Designing a minibinder against immunity protein Imm1

The target is the immunity protein Imm1 from Streptosporangiales, or possibly one domain of it.

Target sequence: MTADKVLGDAIRAVQRDMEATGLPGRLGFAVPDWDDLGYLRVEYQGQYSGSGLRGEEKHEPVTALVLIADLAQEVIAEQEWRTWPTCPEHSLGLHPKRVDQAALWMCEGAGGHPVAAIGELA

The starting binder, 70 residues long: MRRRLIKLFRKLRRLYRETGDYEEALERAADDVPSEELAEAFYEALERLSTGPISRRRFRRLYRRALRRR

This is the structural model for those sequences.
Amino acid sequence: MTADKVLGDAIRAVQRDMEATGLPGRLGFAVPDWDDLGYLRVEYQGQYSGSGLRGEEKHEPVTALVLIADLAQEVIAEQEWRTWPTCPEHSLGLHPKRVDQAALWMCEGAGGHPVAAIGELA
Amino acid sequence: MRRRLIKLFRKLRRLYRETGDYEEALERAADDVPSEELAEAFYEALERLSTGPISRRRFRRLYRRALRRR
């Protein structure tokens, strides 16, 4: 699977979660003019993730999905100054994590539990 | 203040990705917190922006531990 398809599928999955939960705006990939190293970053409303996309994580779909969700969450939190997404039971922010072969939104409440696969928030 | 908090949160998220341990990452991020004023602001922001549960009491213990290492 090509890196472009892996990244595209990942960002579209996070975009679906934004739409399902009523968060406005669109995610994209961009290289900021000020970034001398030229790494692709997640972009939201004119702001960029603090880390760029590097190396080999772009080739594995689950790893890419967790990373893209994490970077999107970072830039969204900085723009909205609030946690997104949140656990409907605990109201805690969710963590994108790999569990076996799946990329999940995990809540750390009550000793930890999955909420949904990334891309499948309701 | 907000710009400093954003830098702390970027460091915290990076450290958490690297260690897999939220409290270790938080303690290491606290190395960059030079004052109790910023520490209090950082804790307040942790509740808004952080995805890990931590009490104010536990955070203050981690912060004091970080201070002793400096």
């Amino acid at each position: 699977m090509t890196a472009d398809k892996v990244l595209g599928d990942a960002i579209r999955a996070v975009q679906r979660d934004m739409e399902a939960t009523g968060l406005p705006g669109r995610l994209g990939f961009a290289v900021p003019d000020w970034d001398d190293l030229g790494y692709l970053r997640v972009e939201y409303q004119g702001q960029y993730s603090g880390s760029g996309l590097r190396g080999e994580e772009k080739h594995e779909p689950v790893t890419a999905l967790v990373l893209i969700a994490d970077l999107a969450q970072e830039v969204i939190a900085e723009q909205e100054w609030r946690t997104w997404p949140t656990c409907p039971e605990h109201s805690l922010g969710l963590h994108p994590k790999r569990v076996d072969q799946a990329a999940l939104w995990m809540c750390e409440g009550a000793g930890g539990h999955p909420v949904a696969a990334i891309g499948e928030l309701a | 203040m907000r710009r400093r908090l954003i830098k702390l949160f970027r460091k915290l998220r990076r450290l958490y990705r690297e260690t897999g341990d939220y409290e270790e990452a938080l303690e290491r991020a606290a190395d960059d917190v030079p004052s109790e004023e910023l520490a209090e602001a950082f804790y307040e922001a942790l509740e808004r922006l952080s995805t890990g549960p931590i009490s104010r009491r536990r955070f203050r213990r981690l912060y004091r531990r970080a201070l002793r290492r400096r």

The site on the target is an acidic helix face carrying D70, Q73, E74 and E78, together with the loops beyond it, which present W81, T83, H95 and E108. The binder meets this surface with its first helix, its third helix and the loop after the third. All structures and binding outcomes here are computed, not measured. Each variant is built on the current lead, the best design up to that point.

1. R48I changes a third-helix arginine that lies against target W81, hydrogen bonds to its backbone and makes a main-chain bond with target T83. If this change is made, predicted binding is far poorer. The variant has no reliable pose, so the cause is uncertain. The arginine's hydrogen bond may matter in the starting interface, which need not mean that isoleucine is a poor fit in itself.

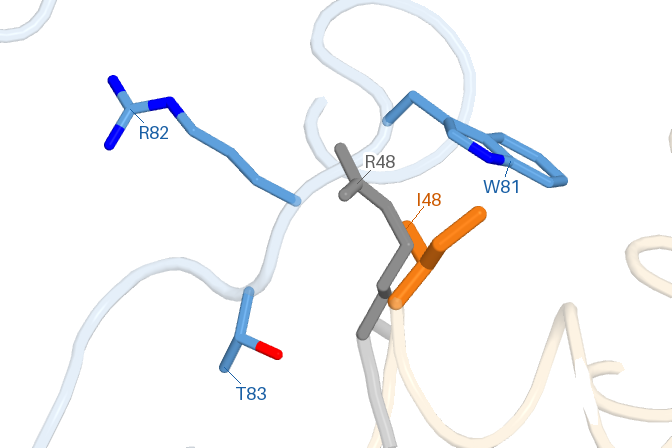
Binder change R48I overlaid on the earlier pose, with the old side chain gray, the new one orange and target W81, R82 and T83 blue. Each close-up shows one of several predicted models, with close polar atoms joined by dashes; the text counts only contacts that most of the models share.

2. R13F replaces a first-helix arginine that forms a salt bridge with target D70, hydrogen bonds to the D70 backbone and Q73, and rests on E74. Compared with the current lead, its modelled binding is judged far worse. No dependable pose emerges. Phenylalanine offers neither charge nor side-chain hydrogen bonds, which probably leaves this acidic patch without a partner.

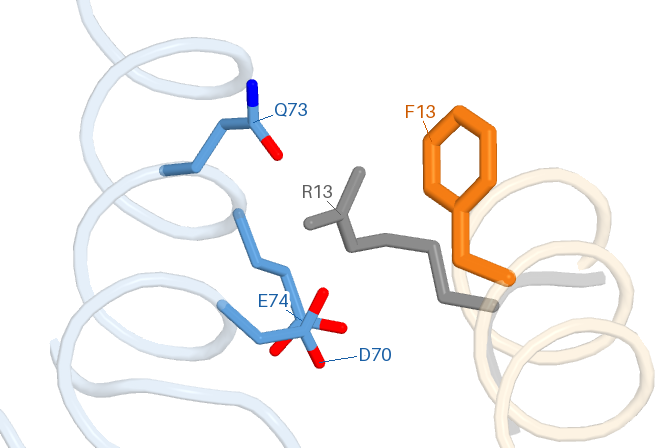
R13F overlaid near target D70, Q73 and E74.

3. L5P and R10K both fall in the first helix, where L5 touches target W81, and R10 lies against target G50 and E74 and pairs with E78. The predicted outcome is a large loss of binding. The binder cannot be placed with confidence. Proline may disrupt the helix, but its effect cannot be separated from the lysine's.

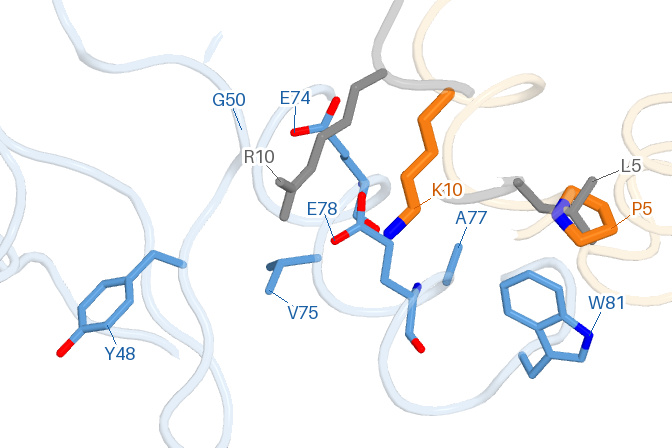
L5P and R10K overlaid near target G50, E74, E78 and W81.

4. R10H and R48E remove two arginines, one paired with target E78 and the other lying on target W81. It seems from the prediction that this variant binds far less strongly than the current lead. There is no trustworthy pose to inspect, but trading two positive charges for a mostly neutral histidine and a carboxylate plausibly suits an acidic site badly.

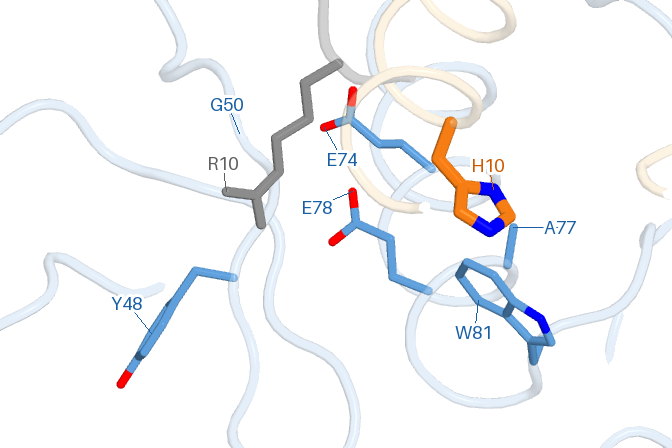
R10H overlaid near target Y48, G50, E74 and E78.

5. R10K now comes with Y16Q. Binder R10 bridges to target E78, while Y16 leans on target H95 and hydrogen bonds to E108. Once both changes are made, the binder is expected to grip more loosely than the current lead. Its placement is uncertain. Lysine keeps the charge, so the loss may reflect arginine's reach and hydrogen bonding, the change at position 16, or both.

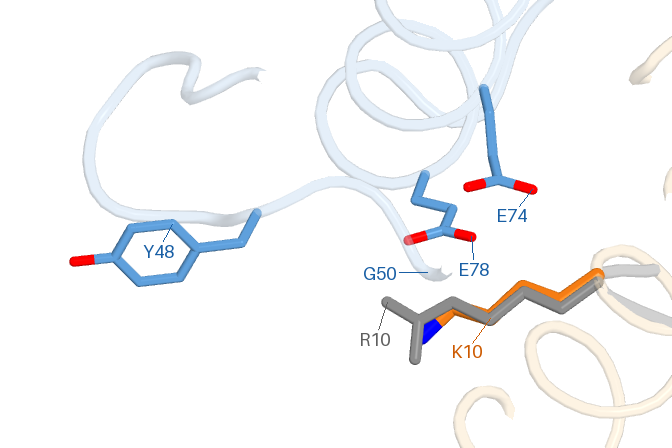
R10K overlaid near target Y48, G50, E74 and E78.

6. L49T alters a third-helix leucine that sits against target W81 and R82. If threonine goes here, binding is predicted to be much poorer. No clear pose is found. Threonine is shorter, more polar and less at home in a helix, so it probably covers the tryptophan less well.

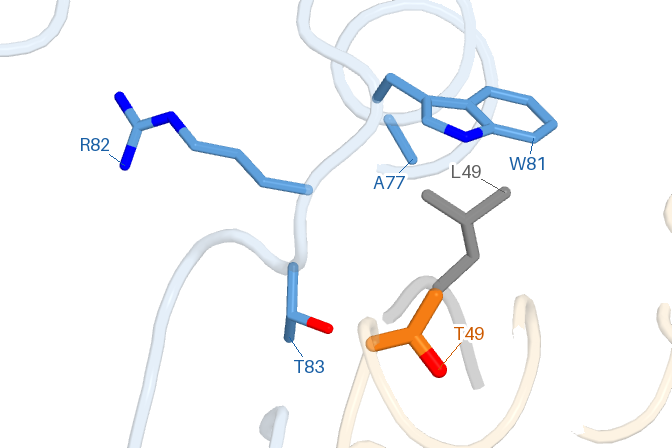
L49T overlaid near target A77, W81, R82 and T83.

7. F9Y and Y16D change two first-helix aromatics. F9 has no consistent contact with the target, whereas Y16 touches target H95 and E108. Set against the current lead, the variant's computed binding is judged better, and both changes are carried forward. Y9 lies on target E74, A77 and E78, while D16 makes no lasting contact. Binder R10 gains a hydrogen bond to the backbone of target Y48 and packing against E78, binder A45 reaches target W81, and binder P53 draws away from target E108. Tyrosine's polar tip may suit this charged helix face, though neither change is tested alone.

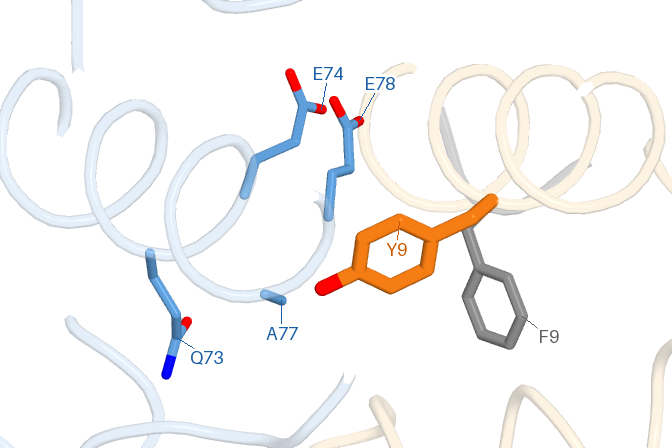
F9Y beside target Q73, E74, A77 and E78.

8. D31E is combined with R48I. D31, in the second helix, has no regular target partner, and R48 still engages target W81 and T83. The computed outcome is a gain in binding, and this variant becomes the current lead. I48 gives up the hydrogen bond to target W81 but keeps the packing and the main-chain bond to T83, while E31 stays out of steady contact. The contacts do not explain why a change that fared so badly in the first variant is now accommodated. The contacts gained in the seventh may make the arginine dispensable, or E31 may help indirectly.

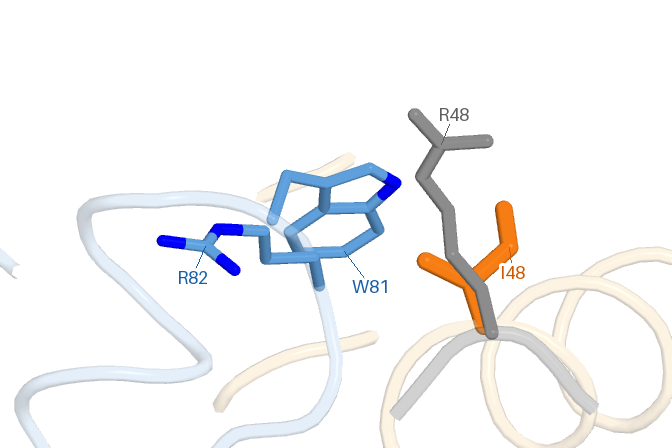
R48I beside target W81 and R82.

9. R2V and R13N replace an arginine touching target W81 and the arginine that engages target D70, Q73 and E74. In the model, the variant appears to bind much less strongly than the current lead. It finds no convincing pose. Asparagine is short and neutral, so loss of the D70 salt bridge is a likely cause, although V2 may contribute.

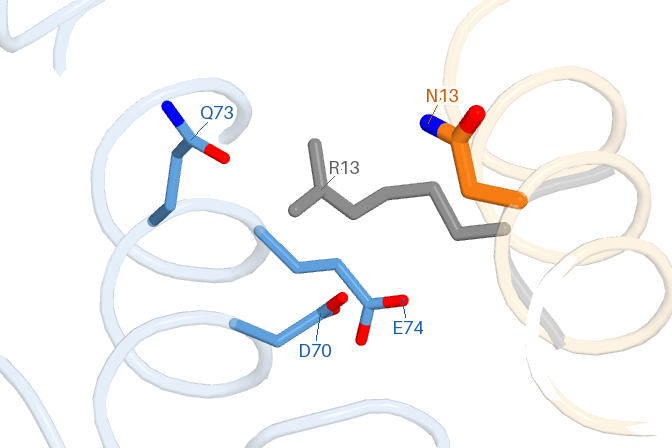
R13N overlaid near target D70, Q73 and E74.

10. R13N is next paired with P53R, changing the arginine on target D70 and a loop proline that only grazes target E108. With both in place, the binder is predicted to hold the target far more loosely than the current lead does. The pose is unreliable. Net charge is unchanged, which suggests that an arginine elsewhere cannot stand in for one at position 13, though losing the proline may carry its own cost.

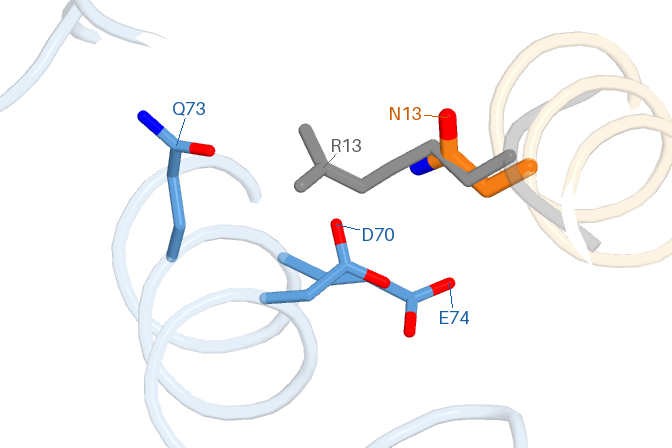
R13N with target D70, Q73 and E74.

11. R13V and R14Q change neighbours in the first helix. R13 bonds to target D70 and Q73, while R14 merely brushes target S51. If both changes are made, modelled binding is far poorer. No contacts can be assigned with confidence. Valine cannot make the arginine's polar interactions, and the pair removes two positive charges near an acidic surface, either of which could hurt.

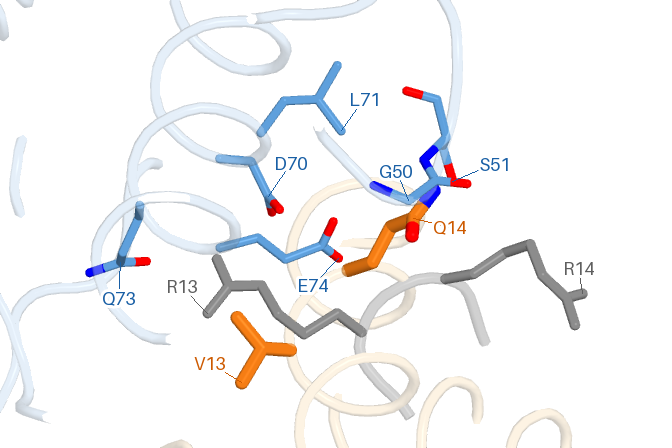
R13V and R14Q overlaid near target S51, D70, Q73 and E74.

12. R13E and G52Q replace the same arginine and a loop glycine in glancing contact with target H95 and E108. Weighed against the current lead, the variant's predicted binding is judged much worse. Its position on the target is unresolved. Glutamate would probably be repelled by target D70 and E74, and the loop may also miss the flexibility of glycine.

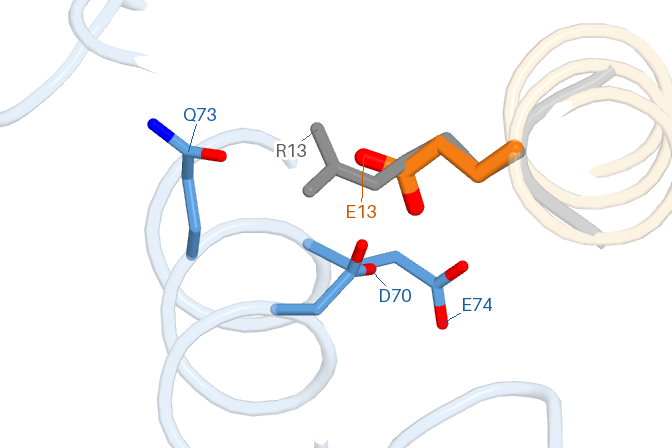
R13E overlaid near target D70, Q73 and E74.

13. T51N changes a loop threonine that lies along target G93, L94 and H95 and hydrogen bonds to H95. The modelled outcome is a gain in binding, and the change is kept. N51 leaves H95 for other target residues: it rests on T83, hydrogen bonds to the S91 backbone, and uses its own main chain to bond with T83 and the G93 backbone. As the only change, it earns the credit. The amide probably reaches backbone groups that threonine cannot, helping the loop settle between two stretches of the target.

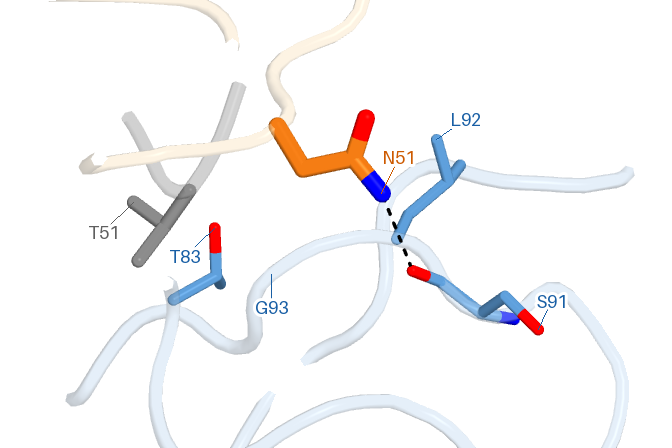
T51N by target T83, S91, L92 and G93, with the old binder laid onto the new pose.

14. S50N and N51M alter the end of the third helix, where the S50 backbone bonds to target T83, and the asparagine that links target T83, S91 and G93. The prediction suggests that this variant binds far less strongly than the current lead. N50 takes over the bonds to target S91 and G93 and touches L92, while M51 makes only a main-chain bond to target H95. Binder L49 picks up contacts with target R82 and T83, but positions 50 and 51 lose their bonds to T83, and binder I48 loses its backbone pairing with it. Moving the asparagine one place earlier seems to pull this segment out of register.

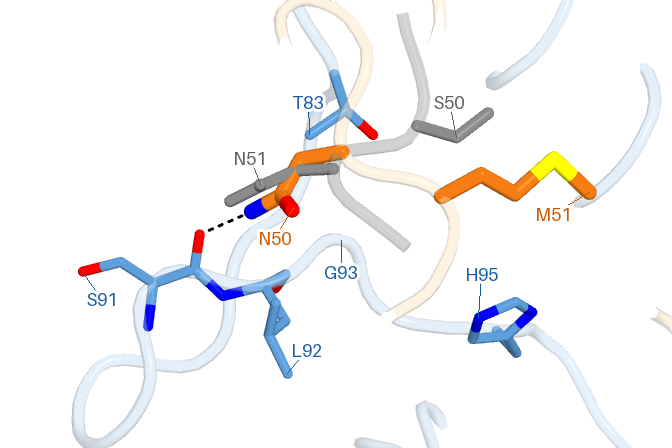
S50N and N51M beside target T83, S91, L92, G93 and H95.

15. D16Y restores the original tyrosine in place of an aspartate with no stable contact, and P53G replaces the proline that skims target E108. Once these are made, the binder is expected to grip more loosely than the current lead. Y16 regains target H95 and E108, G53 just reaches target L92, and the pose shifts. Binder Y22 meets target H95, L5 replaces R2 and I6 on target W81, and R10 loses its bond to target Y48. The added contacts may not repay the displacement, which either change could have caused.

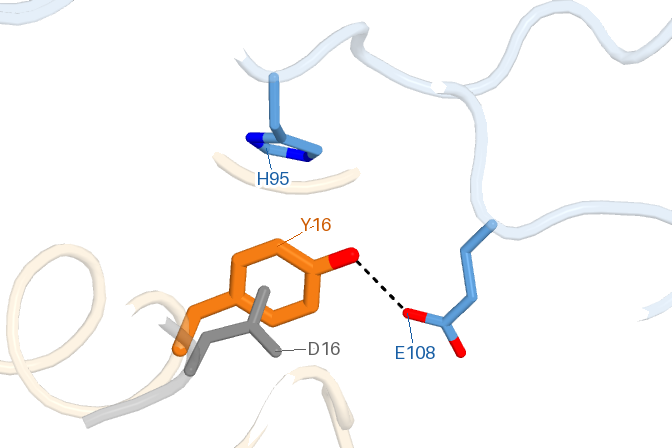
D16Y by target H95 and E108, with the old binder laid onto the new pose.

16. R17H changes a first-helix arginine that hydrogen bonds to target S51 and both touches and forms a salt bridge with target D70. If histidine is put here, binding is predicted to be much poorer. H17 still touches D70 and hydrogen bonds to it, but the salt bridge and the S51 bond are gone, and binder R13 no longer packs against target Q73. A hydrogen bond alone is apparently no substitute for a long, charged side chain.

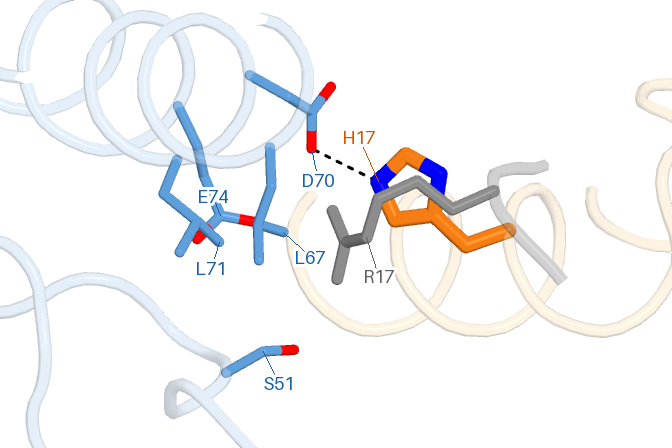
R17H beside target S51, L67, D70, L71 and E74.

17. R13N and R17Y replace both arginines that pair with target D70. Compared with the current lead, the variant's computed binding is judged far worse. No credible pose results. Neither new side chain is positive, so the likely cause is the loss of both salt bridges.

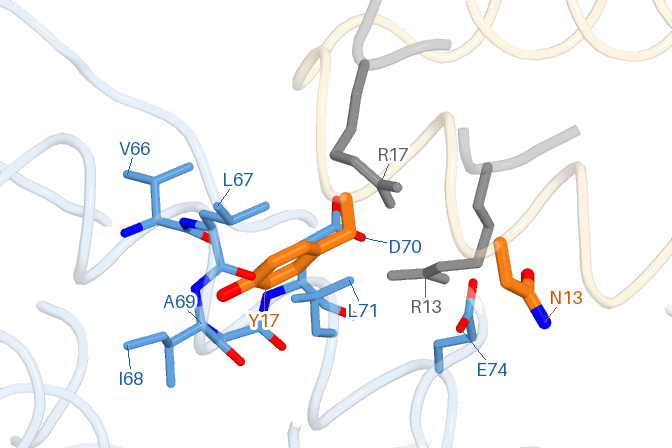
R13N and R17Y overlaid near target L67, D70, L71 and E74.

The best design overall is variant 13, which carries F9Y, Y16D, D31E, R48I and T51N. It is predicted to bind far better than the starting design, and its interface is modelled with confidence.

Final sequence: MRRRLIKLYRKLRRLDRETGDYEEALERAAEDVPSEELAEAFYEALEILSNGPISRRRFRRLYRRALRRR

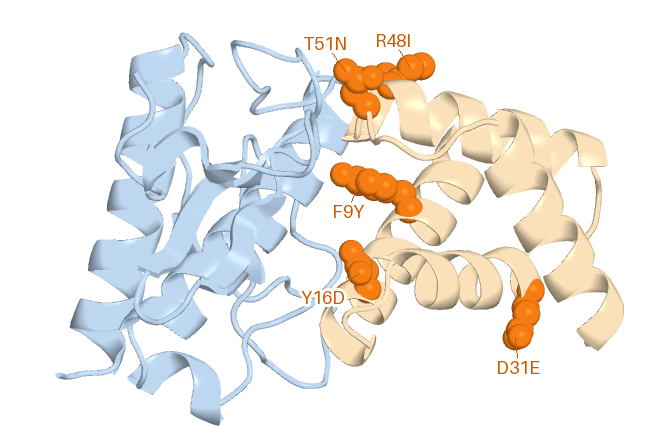
The final complex, with the target pale blue, the binder pale orange and the side chains that differ from the start as orange spheres.

The predictions favor a binder that lays arginines along the target's acidic helix: R10 against target E78, and R13 and R17 against target D70. Single changes support the need for arginine at 13 and 17, whereas position 10 is changed only alongside others. Around target W81 they favor nonpolar packing from binder I6, A45, I48 and L49, with R2 alongside, although isoleucine at 48 is favored only in the company of F9Y, Y16D and D31E. Tyrosine at 9, lying on the target helix, is favored together with aspartate at 16. In the loop, the preference is for asparagine at 51, bonding to target T83 and the backbones of S91 and G93.

The predictions argue against neutral or acidic replacements for those three arginines, a small polar residue at 49, moving the loop asparagine to 50 with methionine in its place, and probably proline in the first helix. They also caution against adding contacts near target H95 and E108 at the price of shifting the rest of the interface.